Designing a minibinder for a NIL domain protein

The edge of a β-strand offers backbone hydrogen bonds, but water already satisfies them. A binder must replace that water in the correct register while also fitting the greasy and polar side chains nearby. This site, on a NIL domain-containing protein from a Planctomycetota bacterium, poses that problem.

Target sequence: MKRKLFCTIPQKLIKQPLLFTLVNRFNVVPNIRGASVTETIAILSLELEGDDANVEKAVQYLIDEGIQVEHLDEGEERPVG

Starting binder, 78 residues: QNEFVFDPLDVIKEYFGGDGEMQVAAQMKKEGDKIKFRFRVSPAGSPDLEKAKWQEVEVDDDDEEAMAEKILEALKKQ

Predicted starting complex, target first:
């Protein structure tokens, strides 16, 4: 499965090992198609690739951490900056 | 406790050190015992991420400190 997300990451989470966690805990491939990064916020156009169950768990992890997650339609592009 | 300064995006942000917005494209992938990180970055004031060259770094399994060091080394080479 490839799942396209538009994510807004608040300041308190910017320094967490989100990419390493996605790879190592959830066994997915995070592909950042674009990110706009400042001292206070990160906005990501993020694609997760992996087994369907792993991707769903990874998305829930992002939500549980307090990341704003919007699901994008297949083929939808949303610029980050 | 609580600051994980070795996240690849945070390493890139800290290297440029400005208040300006920067743009990044990246992929992190585990291949066997190694983690590969590909990235390109357009610093604040540079409008064209697609002209930035892809760089790749590789570390042994979940070595966040080594990843941060290699990202910084790659950024200094440009």
């Amino acid at each position: 499965m490839k799942r396209k997300l538009f994510c807004t990451i608040p300041q308190k989470l910017i320094k967490q090992p989100l990419l390493f966690t996605l790879v190592n805990r959830f066994n997915v491939v995070p592909n950042i198609r674009g990110a706009s990064v400042t001292e206070t916020i990160a906005i990501l156009s993020l694609e997760l690739e992996g087994d369907d169950a792993n991707v769903e768990k990874a998305v829930q992890y992002l939500i549980d951490e307090g990341i704003q997650v919007e699901h994008l339609d297949e083929g939808e592009e949303r610029p980050v900056g | 406790q609580n600051e994980f300064v070795f996240d690849p995006l945070d390493v890139i942000k800290e290297y440029f050190g400005g208040d300006g917005e920067m743009q990044v494209a990246a992929q992190m992938k585990k291949e066997g015992d190694k983690i590969k990180f590909r990235f390109r970055v357009s610093p604040a004031g540079s409008p064209d991420l697609e002209k930035a060259k892809w760089q790749e770094v590789e570390v042994d399994d979940d070595d966040e400190e080594a990843m941060a060091e290699k990202i910084l080394e790659a950024l200094k080479k440009q």

In the starting design, M22, V24, A26 and M28 of the binder's first strand pair with the backbone of target V37, A35, I32 and P30. Binder P8, M28, I35, E64 and M67 gather around F20 on a neighboring target helix. All structures and changes in binding described here are computed predictions, not measurements. Each mutant is made from the running best and compared with it.

Mutant 1. M22W and A26M alter first-strand residues that touch target V37 and I32, while E64D shortens a third-helix residue lying against target F20. These swaps, when placed in the running best, are predicted to shift binding unfavorably, and are dropped. The new methionine reaches target L19, while the tryptophan finds no new partner. Extra bulk may strain the strand pairing, though no single swap can be blamed.

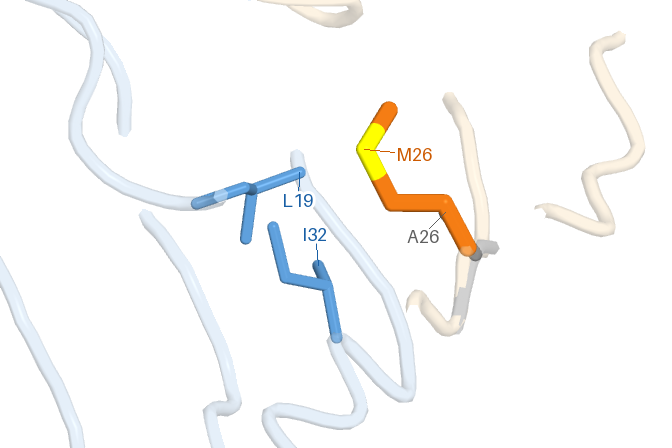
Binder A26M beside target L19 and I32, with the old side chain gray, the new one orange and target residues blue. Each close-up shows one of several predicted models, with close polar atoms joined by dashes; the text goes by what most predictions agree on, which may be fewer bonds.

Mutant 2. A25I and A26I enlarge two first-strand alanines, one grazing target I32 and R33, the other paired with target I32. Should they be adopted, the target is expected to be held far more weakly, so the starting design stays. No reliable bound arrangement emerges, leaving no contacts to explain the loss.

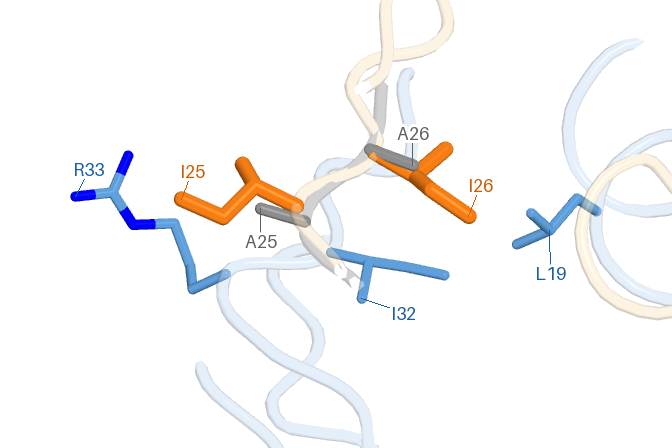
Binder A25I and A26I near target L19, I32 and R33.

Mutant 3. D7E lengthens a loop residue that hydrogen-bonds to the backbone of target L18, and M22V shrinks the strand residue against target V37. Adding them should make predicted binding tighter, and this mutant becomes the running best. Binder E7 bonds to the backbones of both target L18 and L19 and also touches I14 and K15, while binder V22 keeps only its backbone bond. The glutamate's reach plausibly helps, as may valine's preference for strands.

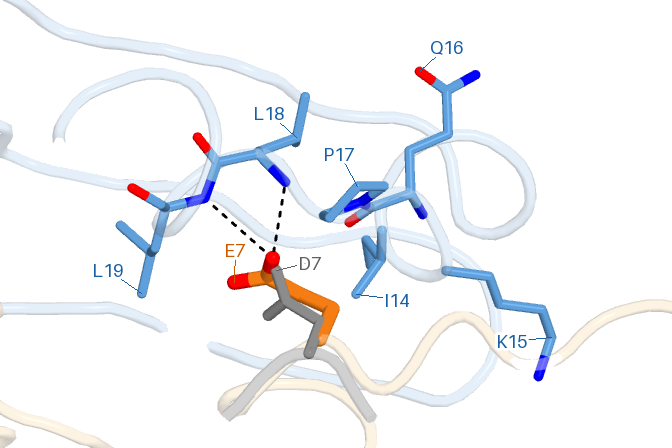
Binder D7E beside the target stretch from I14 to L19.

Mutant 4. E21H replaces a loop residue hydrogen-bonded to target S36, and Q23I a strand residue that brushes target A35 and G81. In the running best, the pair shifts computed binding unfavorably and is set aside. The histidine keeps the bond and meets target T38, and the isoleucine rests on target S36. These contacts do not explain the decline.

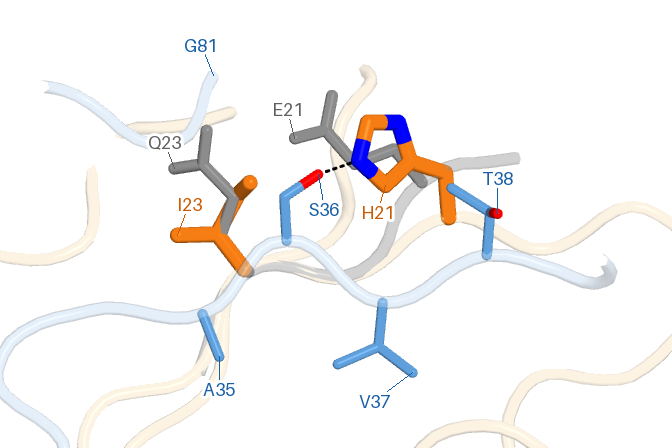
Binder E21H and Q23I near target A35 to T38 and G81.

Mutant 5. E3H and F6Q change two residues in the binder's opening loop, neither in lasting contact with the target. Should they be adopted, the target is predicted to be held more tightly, and both are carried forward. The glutamine only grazes target K15 and F20, but binder V5 now meets F20, binder D10 meets K15, and binder E64 takes over from D62 in bonding to target N24. The benefit may be indirect, through a resettled loop.

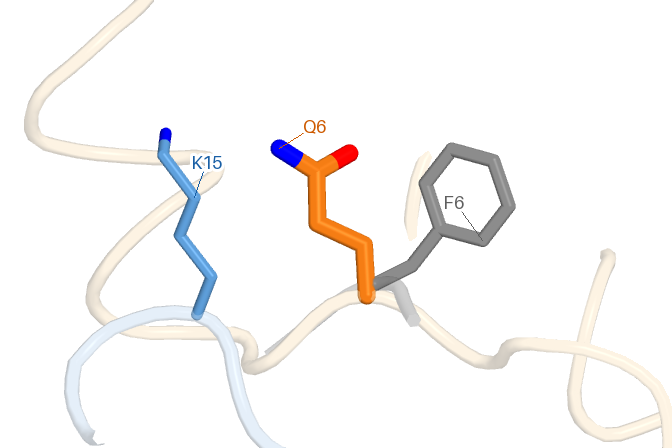
Binder F6Q near target K15.

Mutant 6. A26V and K29F change first-strand residues that rest on target I32 and V29, respectively. Adding them should make modelled binding much weaker, and neither is kept. Both keep their partners, but binder L9 loses target L44 and binder E21 fits less closely against target S36. As in the earlier swaps at binder position 26, a larger side chain may disturb the pairing, although the lost lysine could also matter.

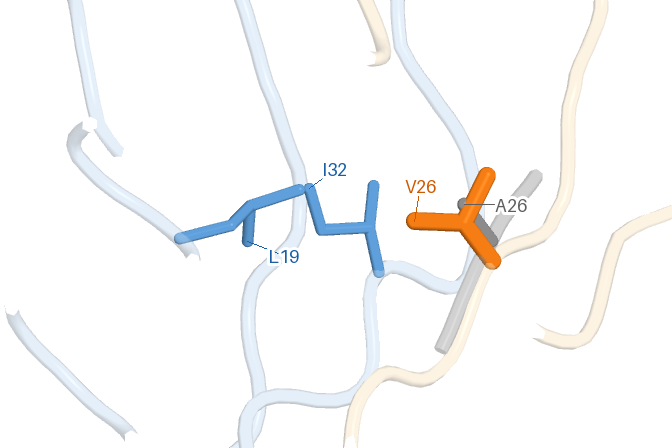
Binder A26V beside target L19 and I32.

Mutant 7. D10A removes a first-helix salt bridge to target K15, A44K changes a loop residue with no regular partner, and E64Q neutralizes a residue touching target F20 and N24. Placed in the running best, they shift predicted binding favorably, and all are retained. The alanine lies against target I14 and K15, and the glutamine preserves both contacts, including the hydrogen bond to N24. An exposed salt bridge is often worth little, so nonpolar contact may repay its loss.

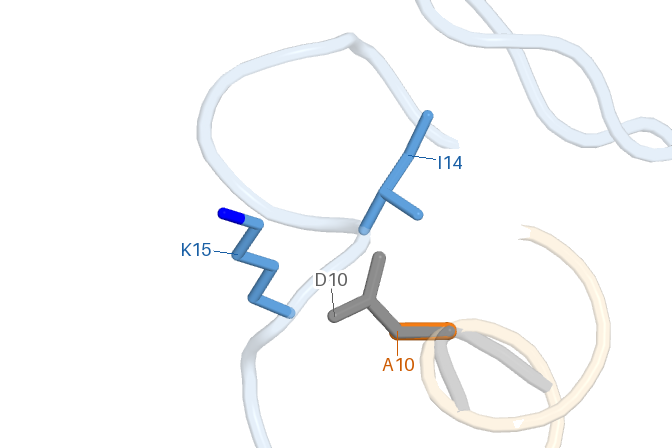
Binder D10A beside target I14 and K15.

Mutant 8. Q23Y enlarges a strand residue that skims target A35, S36, V80 and G81, and D61S alters a loop residue just within reach of target N24. With both adopted, the target is expected to be held about equally tightly, so the running best stands. The tyrosine settles on target S36 and G81, but binder K30 loses target V23. Gain and loss may cancel.

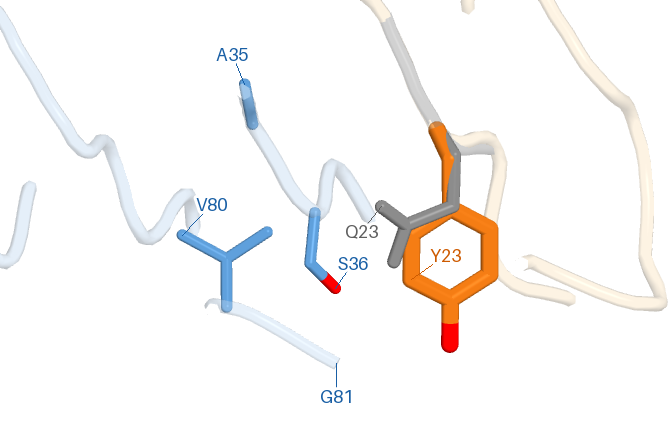
Binder Q23Y among target A35, S36, V80 and G81.

Mutant 9. K13R changes a first-helix lysine lying against target V37 and T38, and K30L a strand lysine against target V23. Adding them should weaken predicted binding, and both lysines stay. The arginine keeps the same partners, but the leucine hardly reaches V23 and binder L9 loses target V37. Lysine's long, slim chain may suit these places better.

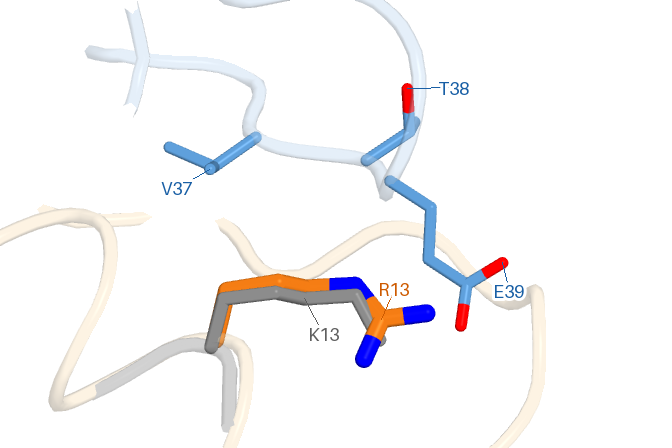
Binder K13R beside target V37, T38 and E39.

Mutant 10. K13A trims the lysine on target V37 and T38, and E21P replaces the glutamate on target S36 and T38. In the running best, they shift computed binding unfavorably and are discarded. The alanine loses T38, and the proline cannot supply the hydrogen bond to S36. Binder Q23 bonds to that serine instead, apparently without making up the difference.

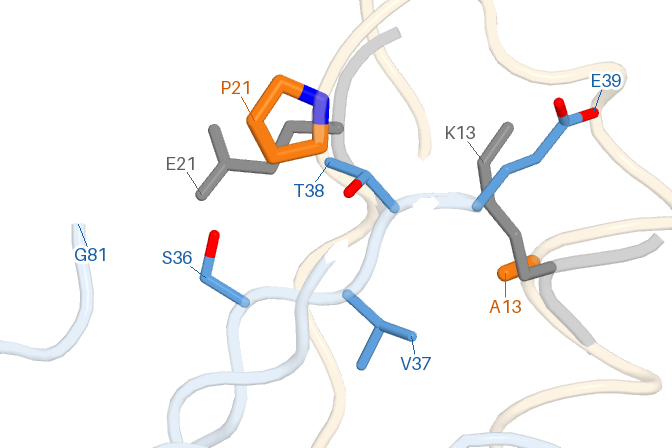
Binder E21P and K13A near target S36 to E39 and G81.

Mutant 11. E14Y replaces the first-helix salt-bridge partner of target K15, A25Y the alanine near target I32 and R33, and K29V the lysine against target V29. Should they be adopted, the target is predicted to be held far more weakly, so none is kept. Binder Y25 reaches target R33 and G34, but the salt bridge disappears and the new valine makes only slight contact. Binder V5 also leaves target P17 and F20, and binder Q64 loses its bond to target N24, suggesting a broad disturbance.

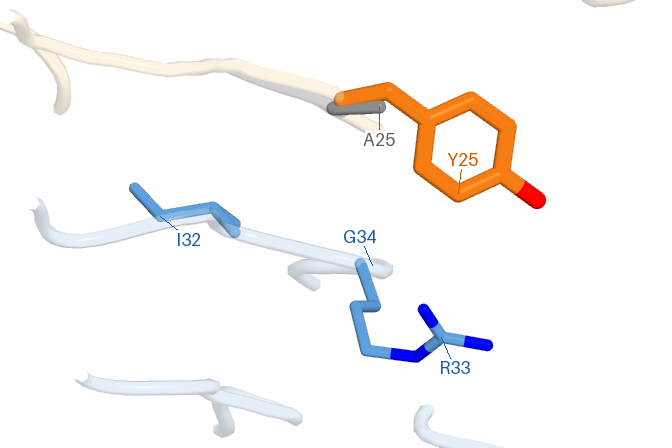
Binder A25Y beside target I32, R33 and G34.

Mutant 12. A25E places an acid near target R33, and M28E places another where methionine covers target L19, F20 and V23. Adding them should make modelled binding weaker, and the running best is unchanged. Binder E25 meets R33, but binder E28, P8 and I35 are all out of contact with F20. A charge is probably costly on this hydrophobic patch.

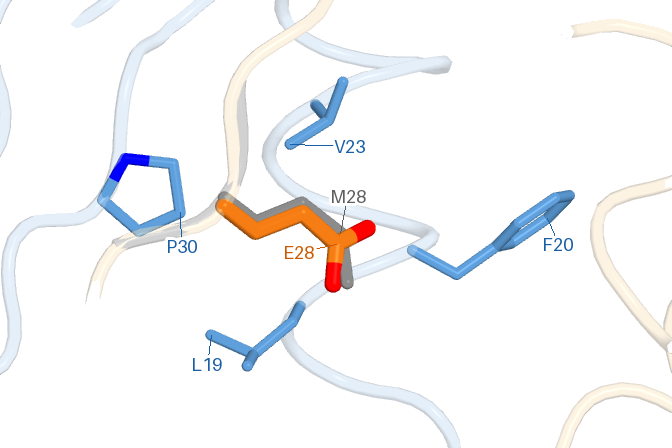
Binder M28E among target L19, F20, V23 and P30.

Mutant 13. E21N and Q64K replace the hydrogen-bond partners of target S36 and N24. Placed in the running best, they shift predicted binding unfavorably and are left behind. The asparagine keeps its bond but loses target T38, while the lysine still touches target F20 but no longer bonds to N24. Reach may matter at the first position and hydrogen-bond geometry at the second.

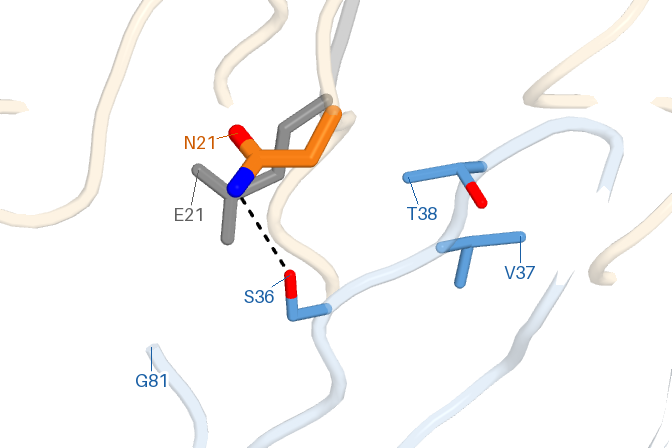
Binder E21N near target S36, V37, T38 and G81.

Mutant 14. M28L and K29Y change adjacent strand residues, the first on target L19, F20 and V23, the second on target V29. With both adopted, the target is expected to be held much more weakly, so neither goes forward. Their own contacts survive, yet the binder's V5 loses target F20, its P8 loses target L19, and its Q64 stops bonding to target N24. Less flexible side chains may displace the surrounding interface.

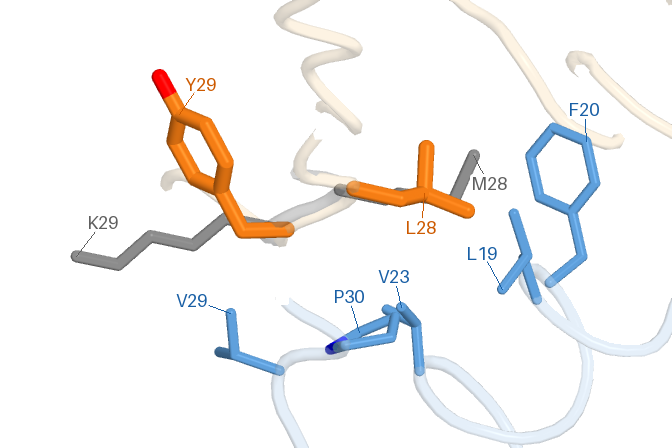
Binder M28L and K29Y beside target L19, F20, V23, V29 and P30.

Mutant 15. A25Y enlarges the alanine near target I32 and R33, while M28N and M67I replace strand and third-helix methionines that touch target F20. Adding them should make predicted binding far weaker, and they are dropped. The binder cannot be placed reliably on the target, so damage to the cluster around F20 is only a conjecture.

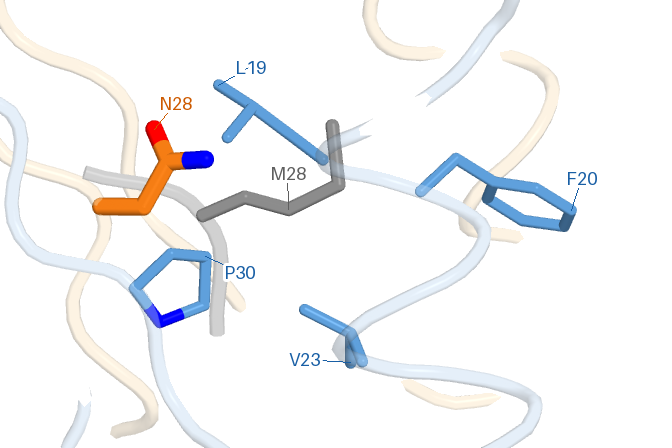
Binder M28N with target L19, F20, V23 and P30.

Mutant 16. Q6F restores the original loop phenylalanine at the fringe of target F20, and G20L replaces a loop glycine that skims target V37 and T38. In the running best, they shift computed binding very unfavorably and are not retained. Neither gains a partner, while binder V5 moves from target F20 to K15 and binder Q64 loses its bond to target N24. This reverses contacts gained in mutant 5, and leucine may also strain a loop suited to glycine.

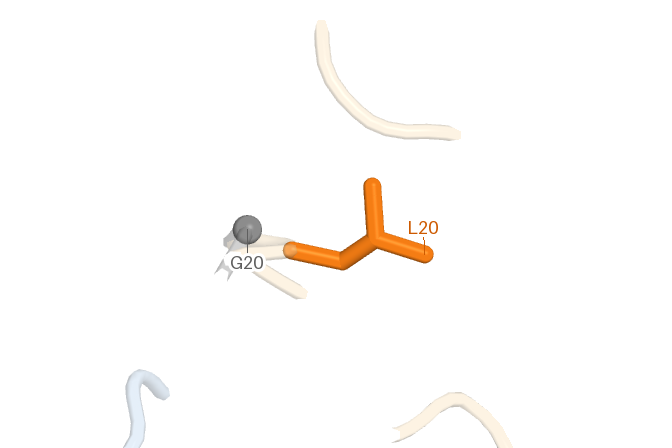
Binder G20L, with no target residue close enough to be drawn.

Mutant 17. E21P again replaces the glutamate on target S36 and T38, now with S42A at a second-strand position lacking any persistent target contact. Should they be adopted, the target is predicted to be held more weakly, so the running best stays. The proline only brushes target S36 to T38, and binder V5 loses target P17 and F20. The missing hydrogen bond or a stiffer loop may be responsible.

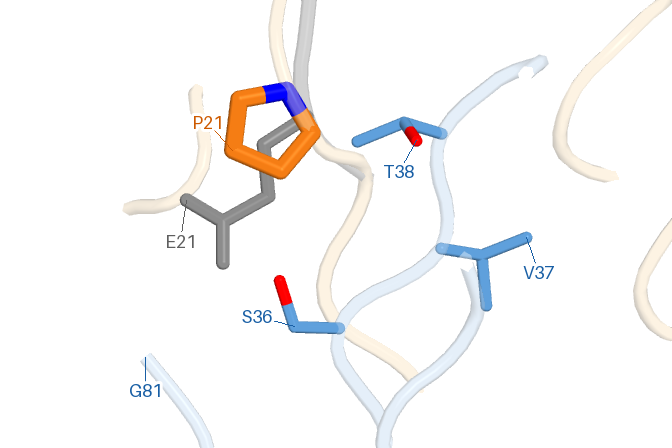
Binder E21P near target S36, V37, T38 and G81.

The best design overall is mutant 7, which carries E3H, F6Q, D7E, D10A, M22V, A44K and E64Q. Its interface is modelled with confidence, and its predicted binding is far better than that of the starting design.

Final sequence: QNHFVQEPLAVIKEYFGGDGEVQVAAQMKKEGDKIKFRFRVSPKGSPDLEKAKWQEVEVDDDDQEAMAEKILEALKKQ

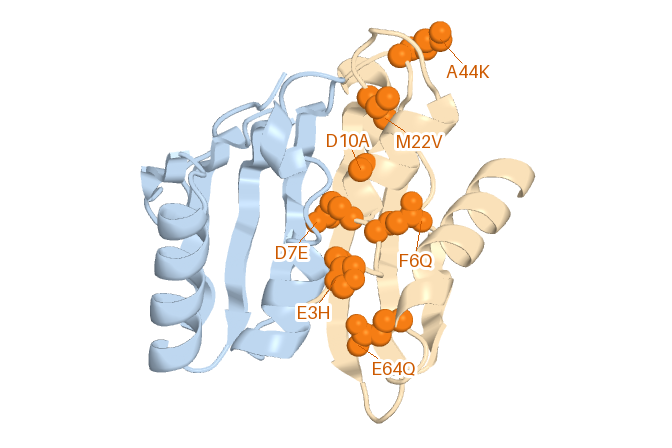
The final complex, with the target pale blue, the binder pale orange and side chains that differ from the start as orange spheres.

The predictions favor a binder whose positions 22, 24, 26 and 28 pair with the target's strand edge, with compact valine at 22 and alanine at 25 and 26. They favor methionine at 28, joined by binder V5, P8, I35 and M67 in a nonpolar cluster around target F20. Around this core, they favor glutamate at 7 for the backbone of target L18 and L19, glutamates at 14 and 21 for target K15 and S36, and glutamine at 64 for target N24. Glutamine at 6, alanine at 10, glycine at 20 and lysines at 13, 29 and 30 complete the preferred binder.

Because swaps always come in groups, each preference is an inference. The most consistent predicted warnings are against enlarging binder positions 25 or 26, replacing M28 or E21, and putting an aromatic or branched residue at 29.